# Side-chain swaps in a nanobody against a YopX domain protein

The target was a YopX protein domain-containing protein from Sulfurimonas sp.

Target sequence: MNKELLLNRIQTPDGTFICSRSINDLEEYTDKNGQHYGVEGGLAYQKVLYDKNDYVDASIYTTDDFNTIRENIVWETYGIDGDDELKYVKIKDLELDHIENILILPFLSKTIEEILLSEIKFRK

Starting nanobody, numbered sequentially like the target: DVQLVESGGGSVQAGGSLRLSCAASGRTLSDLIVAWFRQAPGKEREFVVAIDLGDGETSYADSVKGRFTISVDNAKDTVYLQMNSLKPEDTAVYYCAAVLRSNPFNREFRYWGLGTQVTVSS

Here is the predicted structure of the unmutated complex.
């Protein structure tokens, strides 16, 4: 698998993670000392706002350790039938039958397919 | 915020044709992936065909490839399923479903129509 961005994320000095999940998603955070942070671009680009403040790039890529991937990459879902409120479920926390239903979806990216297949293998 | 209404179901003899329609409202079609699923009595719902309306890409289940064609009329906000060379095993309730293209990680279909019955007699 070539290196691909899976999560556009930074960590602030107080240990707080902020991430951008879509191209139009800007997440901002102001710490107890009044320092501002922001991240945007989702998987399309990586832009850090207030970049003169201290932060650490905490992005996750396909080349990272699989324990890191399965713990931090989430599946966004409204439930299996689409009738629940929005949830973010870690790859490691997906039920096996849910993973199997995702794997048969049309237009599933090869990257996501490989991650889910790796999770099934990891559980064995 | 997306409503889907199917129509065009009915009964035909094997070898016949039907065209199903899925009228969409609430969002611009180019924001959607639209799919048809079907469910026969006593069986699980199965994927039939999908179209990504942002780029025109299609995906067909092997069981219908060459017999079914998905298309779109953007002026009418309607997706069509042309079903030719129908077989008794195509008998099912056909559901139109949609999902937003905006989340590349999630292709789980959220919006569902109520379904339209297709019956193919031998």
């Amino acid at each position: 698998m070539n290196k691909e961005l899976l999560l556009n994320r930074i960590q602030t000095p107080d240990g707080t993670f902020i991430c951008s999940r879509s191209i139009n998603d800007l997440e901002e955070y102001t710490d107890k000392n009044g320092q501002h942070y922001g991240v945007e671009g989702g998987l399309a680009y990586q832009k850090v706002l207030y970049d003169k403040n201290d932060y650490v790039d905490a992005s996750i890529y396909t080349t990272d350790d699989f324990n890191t991937i399965r713990e931090n990459i989430v599946w966004e879902t409204y439930g299996i039938d689409g009738d629940d409120e929005l949830k973010y479920v870690k790859i490691k926390d997906l039920e096996l039958d849910h993973i199997e239903n995702i794997l048969i979806l049309p237009f599933l990216s090869k990257t996501i397919e490989e991650i889910l297949l790796s999770e099934i293998k990891f559980r064995k | 915020d997306v409503q889907l209404v199917e129509s065009g179901g009915g009964s035909v003899q094997a070898g016949g044709s039907l065209r199903l329609s899925c009228a969409a409202s609430g969002r611009t079609l180019s924001d959607l992936i639209v799919a048809w699923f079907r469910q026969a009595p006593g069986k699980e719902r199965e994927f039939v065909v999908a179209i990504d309306l942002g780029d025109g890409e299609t995906s067909y289940a092997d069981s219908v490839k060459g017999r079914f064609t998905i298309s779109v009329d953007n002026a009418k906000d309607t997706v069509y399923l042309q079903m030719n060379s129908l077989k008794p095993e195509d008998t099912a309730v056909y559901y139109c479903a949609a999902v937003l293209r905006s989340n590349p990680f999630n292709r789980e279909f959220r919006y569902w129509g109520l379904g339209t019955q297709v019956t193919v007699s031998s």

Every structure and outcome here came from computer prediction, with nothing measured in a laboratory.

## 1. N106->W and R107->M

In the binder's CDR3, N106 hydrogen-bonded to the backbone of target E76, and R107 lay against target L105. Swapping both for hydrophobic residues gave a predicted loss, and the starting design remained the current lead. The variant could not be placed reliably on the target. Tryptophan may have been too bulky beside that backbone, but either swap could have been responsible.

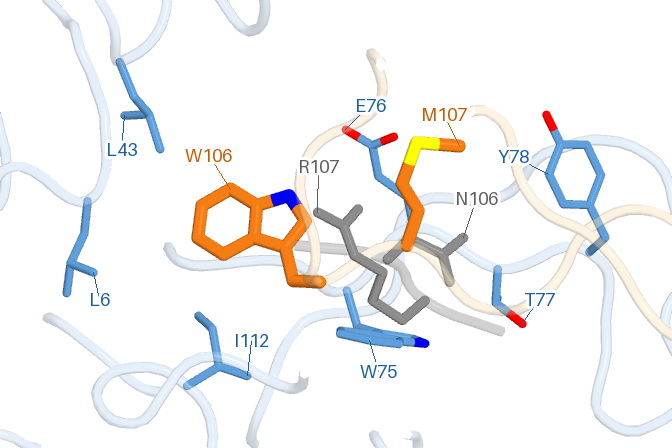
N106->W and R107->M near target W75, E76 and Y78, with old side chains gray, new ones orange and target residues blue. Here and below, any dashes link polar atoms that lie close in one sampled model; the text goes by what most predictions agree on, which may be fewer bonds.

## 2. E108->R

Binder E108, in CDR3, hydrogen-bonded to target W75, T77 and H98 and rested against target L105. With arginine there, the modelled interaction got much weaker, and no dependable binding mode emerged. A carboxylate accepts hydrogen bonds whereas arginine donates them, so the longer, oppositely charged side chain probably could not serve the same partners.

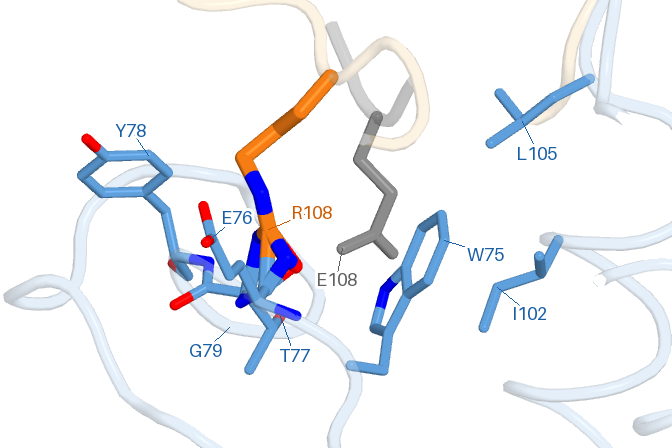
E108->R beside target W75, T77 and L105.

## 3. A50->G

Binder A50, in CDR2, sat against P106 and F107 of a target loop. The glycine variant ranked better and became the current lead. G50 only grazed target F107, but binder R107 now reached that ring, while binder F109 lost touch with target L105. Removing the methyl group may have given the target loop room to settle.

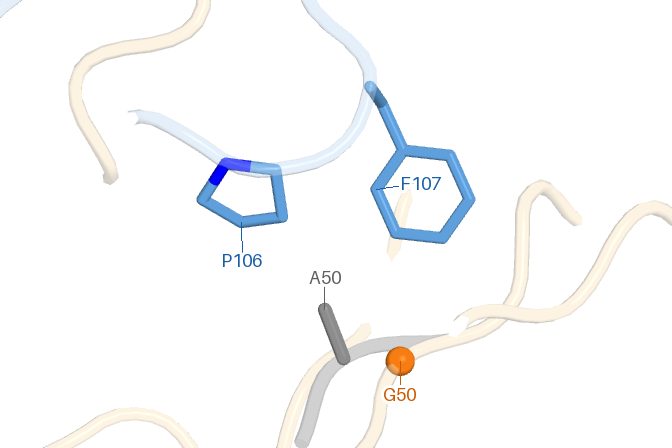
A50->G next to target P106 and F107.

## 4. S102->D and N106->S

Both swaps lay in CDR3. In the current lead, S102 had no consistent partner, and N106 only brushed target W75, E76 and Y78. The pair brought a predicted gain and was carried forward.

S106 fitted against target E76 and hydrogen-bonded to its backbone, while D102 lightly touched target S22. Binder R107 moved from target F107 to W75, binder E108 gained contact with target L105, and framework W112 bonded to the backbone of target D81. The shorter serine may have seated CDR3 more closely, though neither swap was tested alone.

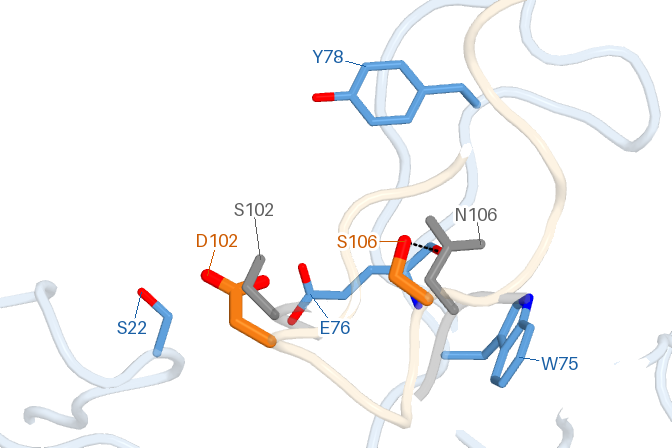
N106->S and S102->D near target S22, W75, E76 and Y78.

## 5. I51->V, S59->N and F105->L

In CDR2, I51 skimmed target F107 and S59 lay against it. Binder F105, in CDR3, occupied a hydrophobic patch of target L6, L43, I73 and I112 and made a backbone-to-backbone hydrogen bond with target E76. This variant ranked far worse and was dropped.

V51 and N59 touched much what their predecessors had, but binder L105 lost target I73 and the bond to E76. Binder R107 returned from target W75 to F107, and W112 lost its bond to target D81. Looser anchoring of CDR3 may explain the loss, which could not be assigned to one swap.

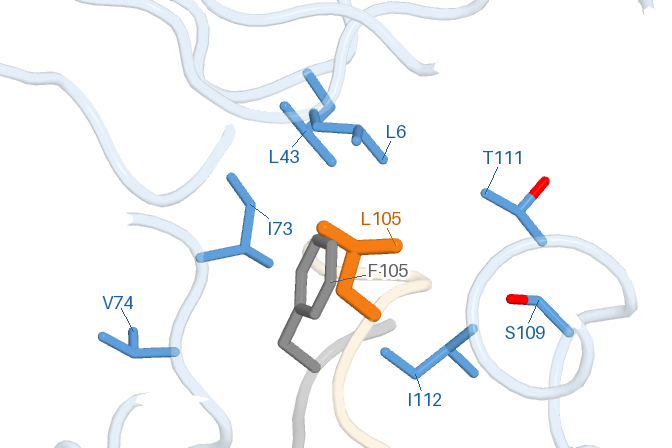
F105->L among target L6, L43, I73 and I112.

## 6. E57->Y, S59->N and F105->L

Two of those swaps returned, now with tyrosine replacing CDR2 residue E57. Like S59, E57 lay against target F107, while binder F105 filled the hydrophobic patch. The modelled interaction got stronger, and this variant became the current lead.

Y57 met target F107, as did binder F47 and R107, and N59 hydrogen-bonded to the backbone of target P106. Binder L105 nestled against target I73, W75 and I112 and kept the backbone bond to E76, while D102 settled against target S22. Tyrosine plausibly suits an aromatic neighbour better than glutamate does. However, this variant differed from variant 5 at both 51 and 57, so gaining Y57, keeping I51, or both could explain the contrast.

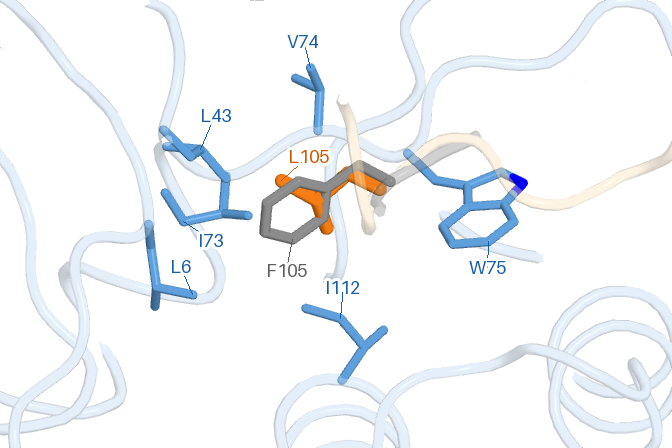
F105->L beside target I73, W75 and I112.

## 7. R110->Y

Binder R110, in CDR3, lay along target Y78 and hydrogen-bonded to it. Tyrosine produced a large predicted loss. Y110 still touched Y78, but the hydrogen bond vanished, the binder shifted, and E108 lost contact with target L105. Arginine's reach and hydrogen bonding probably helped fix the binder's orientation in a way that ring contact alone could not.

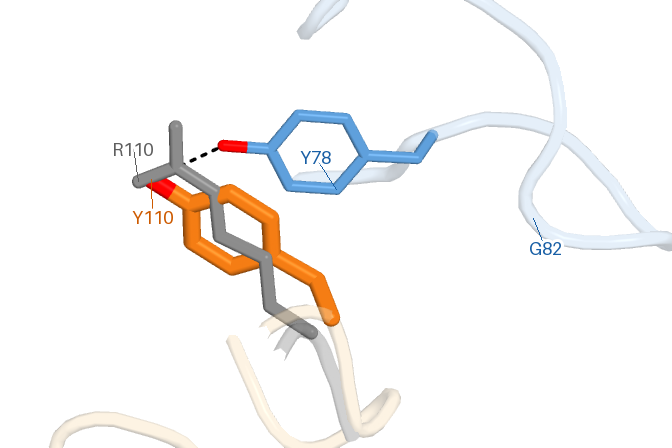
R110->Y near target Y78 and G82.

## 8. F109->V

The ring of binder F109, in CDR3, rested on target P106. The valine variant ranked far worse, and its position on the target was uncertain. Aromatic rings stack well against proline, and a short, branched side chain probably could not supply that flat surface.

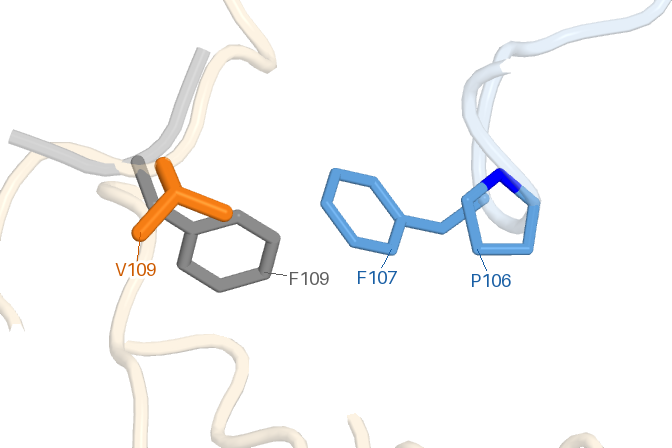
F109->V beside target P106 and F107.

## 9. D102->E, P104->N and L105->F

Within CDR3, D102 touched target S22 and I23 and bonded to the I23 backbone. P104 lay against target L43, and binder L105 against target I73, W75 and I112. The three swaps made the modelled interaction much weaker.

E102 retained only S22, and N104 left L43, merely brushing target W75, S109 and I112. F105 preserved the leucine's contacts. That points tentatively to positions 102 and 104, where a longer acid may have overshot its partner and the loop lost proline's rigidity.

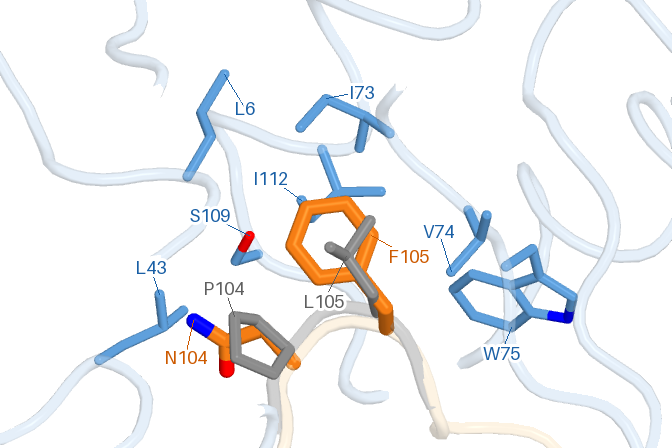
L105->F and P104->N near target L43, I73, W75 and I112.

## 10. R27->K and P104->A

Binder R27, in CDR1, had no regular contact with the target, whereas P104 touched target L43. A large predicted loss followed, with no trustworthy model of the complex. Losing proline seems the likelier cause, since its ring both restrains the backbone and offers a hydrophobic surface, but an indirect effect of K27 was not excluded.

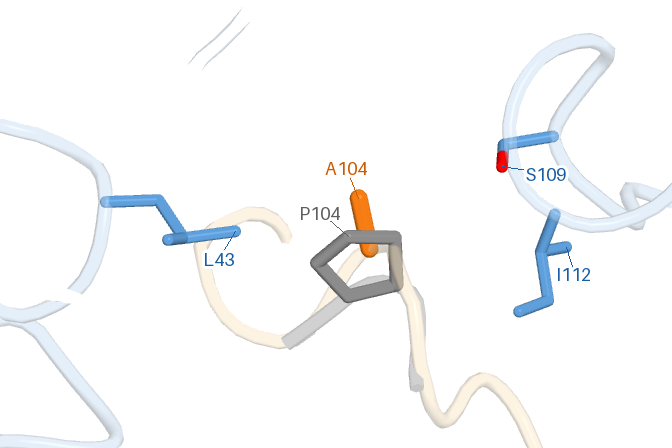
P104->A near target L43, S109 and I112.

## 11. G50->V, Y57->L and D102->P

Binder G50 grazed target F107, Y57 lay against that ring, and D102 held the backbone of target I23. The combination ranked far worse and yielded no reliable binding mode. Valine may have crowded the target loop, leucine lacked an aromatic face, and proline could not reproduce aspartate's hydrogen bond. Their separate effects remained unknown.

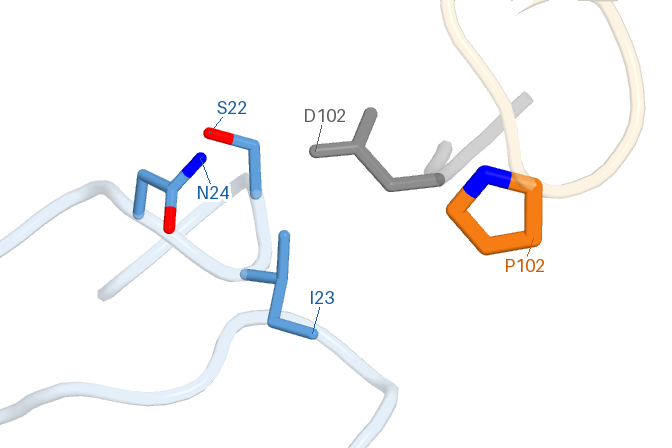
D102->P near target S22, I23 and N24, with the variant laid onto the current lead's pose.

## 12. N59->D

Binder N59 touched target F107 and hydrogen-bonded to the backbone of target P106. With aspartate, the modelled interaction got weaker. D59 kept the F107 contact but lost the bond. Proline's backbone offers only a carbonyl acceptor, so the likely cause was the loss of asparagine's donating amide.

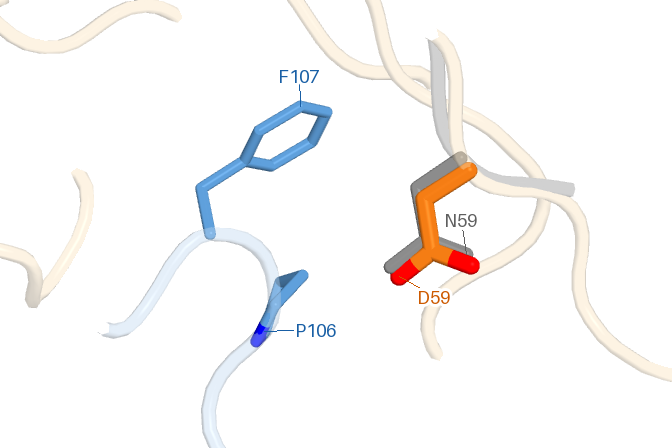
N59->D beside target P106 and F107.

## 13. F109->W

Here binder F109, which covered target P106, was swapped for a larger aromatic residue. The result was a large predicted loss, and the binder found no well-defined placement. Together with the valine result, this suggested a closely sized site, suited to phenylalanine but to neither a smaller branched group nor a wider ring.

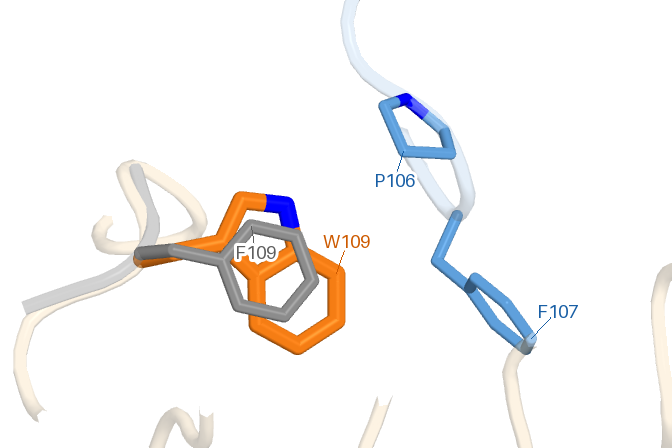
F109->W beside target P106 and F107.

## 14. N59->S, D102->S and P104->A

Binder N59 and D102 bonded to the backbones of target P106 and I23, respectively, and P104 touched target L43. Shrinking all three left a variant that ranked far worse, with an unresolved binding mode. Both serines had been present in the starting design, which casts suspicion on A104, although losing the two hydrogen bonds may also have mattered.

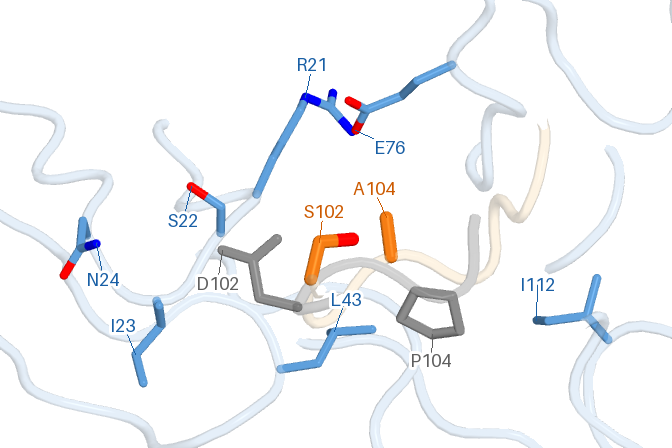
D102->S and P104->A near target S22, I23 and L43, with the variant laid onto the current lead's pose.

## 15. N59->R

Arginine next replaced binder N59, the hydrogen-bond partner of target P106. The modelled interaction became much weaker. R59 still touched target F107, and binder E108 gained contact with target T77, but the P106 bond was gone. Arginine can donate hydrogen bonds, so its length or charge was probably the problem. With the aspartate result, this suggested a need for a compact, neutral donor.

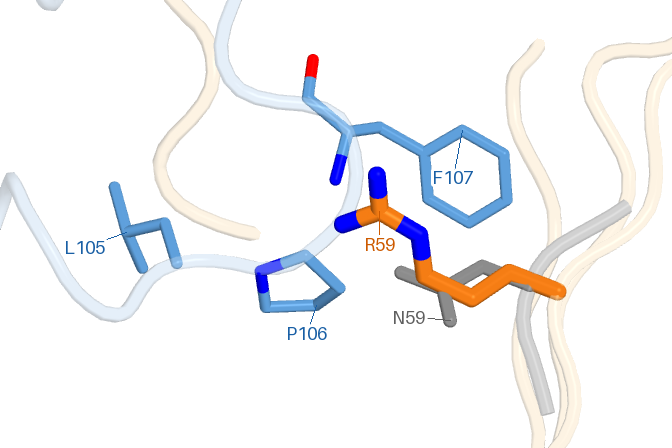
N59->R near target L105, P106 and F107.

## 16. I33->L, E108->Q and F109->W

Binder I33, in CDR1, touched target F107. E108 hydrogen-bonded to target W75, T77 and H98, and F109 lay on target P106. These swaps gave a large predicted loss and no credible placement. W109 had done as much on its own, so the variant revealed little about L33 or Q108.

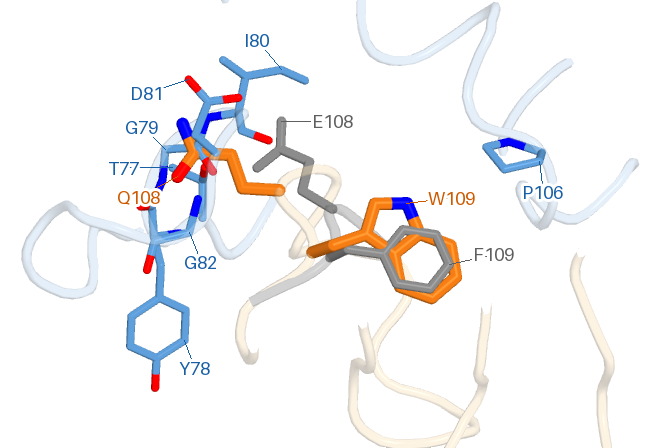
E108->Q and F109->W near target T77, Y78, I80 and P106, with the variant laid onto the current lead's pose.

## 17. D52->Q and L105->F

Binder D52, in CDR2, bordered target F107, while binder L105 sat against target I73, W75 and I112. The variant ranked worse. Q52 kept the F107 contact, and F105 traded target W75 for L6 and L43 while retaining the backbone bond to E76. Binder R110 gained target G82, but D102 loosened from target S22. These mixed changes did not clearly explain the loss.

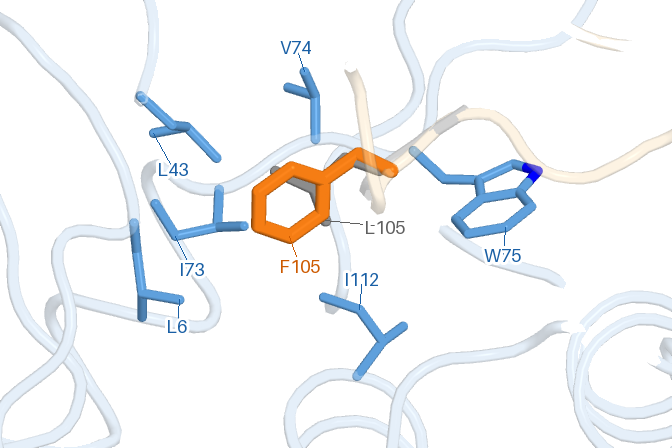
L105->F among target L6, L43, I73, W75 and I112.

## 18. G50->K and L105->I

Binder G50 lay just within reach of target F107, and binder L105 joined hydrophobic contacts to a backbone bond with target E76. The modelled interaction got much weaker, and the complex could not be modelled with confidence. Lysine may have crowded a spot where glycine outranked even alanine, or isoleucine's branching near the backbone may have disturbed CDR3.

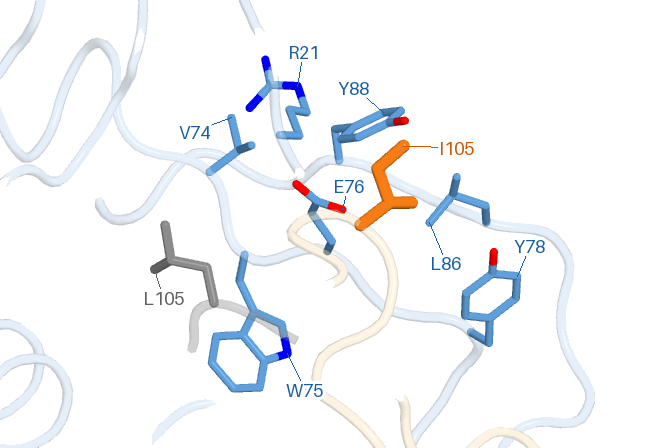
L105->I near target V74, W75 and E76, with the variant laid onto the current lead's pose.

## What the predictions favor for this target

Variant 6 was the best overall. It carried A50->G, E57->Y, S59->N, S102->D, F105->L and N106->S, ranked far better than the starting design, and had a confidently predicted interface.

Final sequence: DVQLVESGGGSVQAGGSLRLSCAASGRTLSDLIVAWFRQAPGKEREFVVGIDLGDGYTNYADSVKGRFTISVDNAKDTVYLQMNSLKPEDTAVYYCAAVLRDNPLSREFRYWGLGTQVTVSS

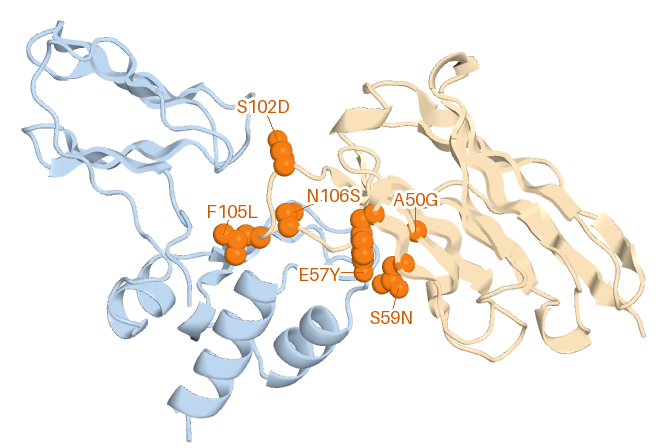
The whole final complex, with the target pale blue, the binder pale orange and side chains that differ from the start as orange spheres.

Around target P106 and F107, the predictions favored a close-fitting cradle, lined in part by binder I33, F47, D52, Y57 and R107. Single swaps supported glycine at binder position 50, asparagine's neutral amide at 59 and phenylalanine at 109.

Along the target's W75 to Y78 stretch, they favored hydrogen bonding from CDR3. Binder E108 engaged target W75, T77 and H98, R110 held target Y78, and binder N103, L105 and S106 bonded to target E76. Evidence from combined swaps, which is less certain, favored a short acid at 102 for the target I23 backbone, proline at 104 against target L43, a small polar residue at 106, and leucine at 105 for the hydrophobic patch, where phenylalanine also fitted.

The predictions argued against reversing the charge at binder position 108, trading R110 for tyrosine, shrinking or enlarging F109, and placing a charge at 59. More tentatively, they also disfavored adding bulk at 50 or removing the proline at 104.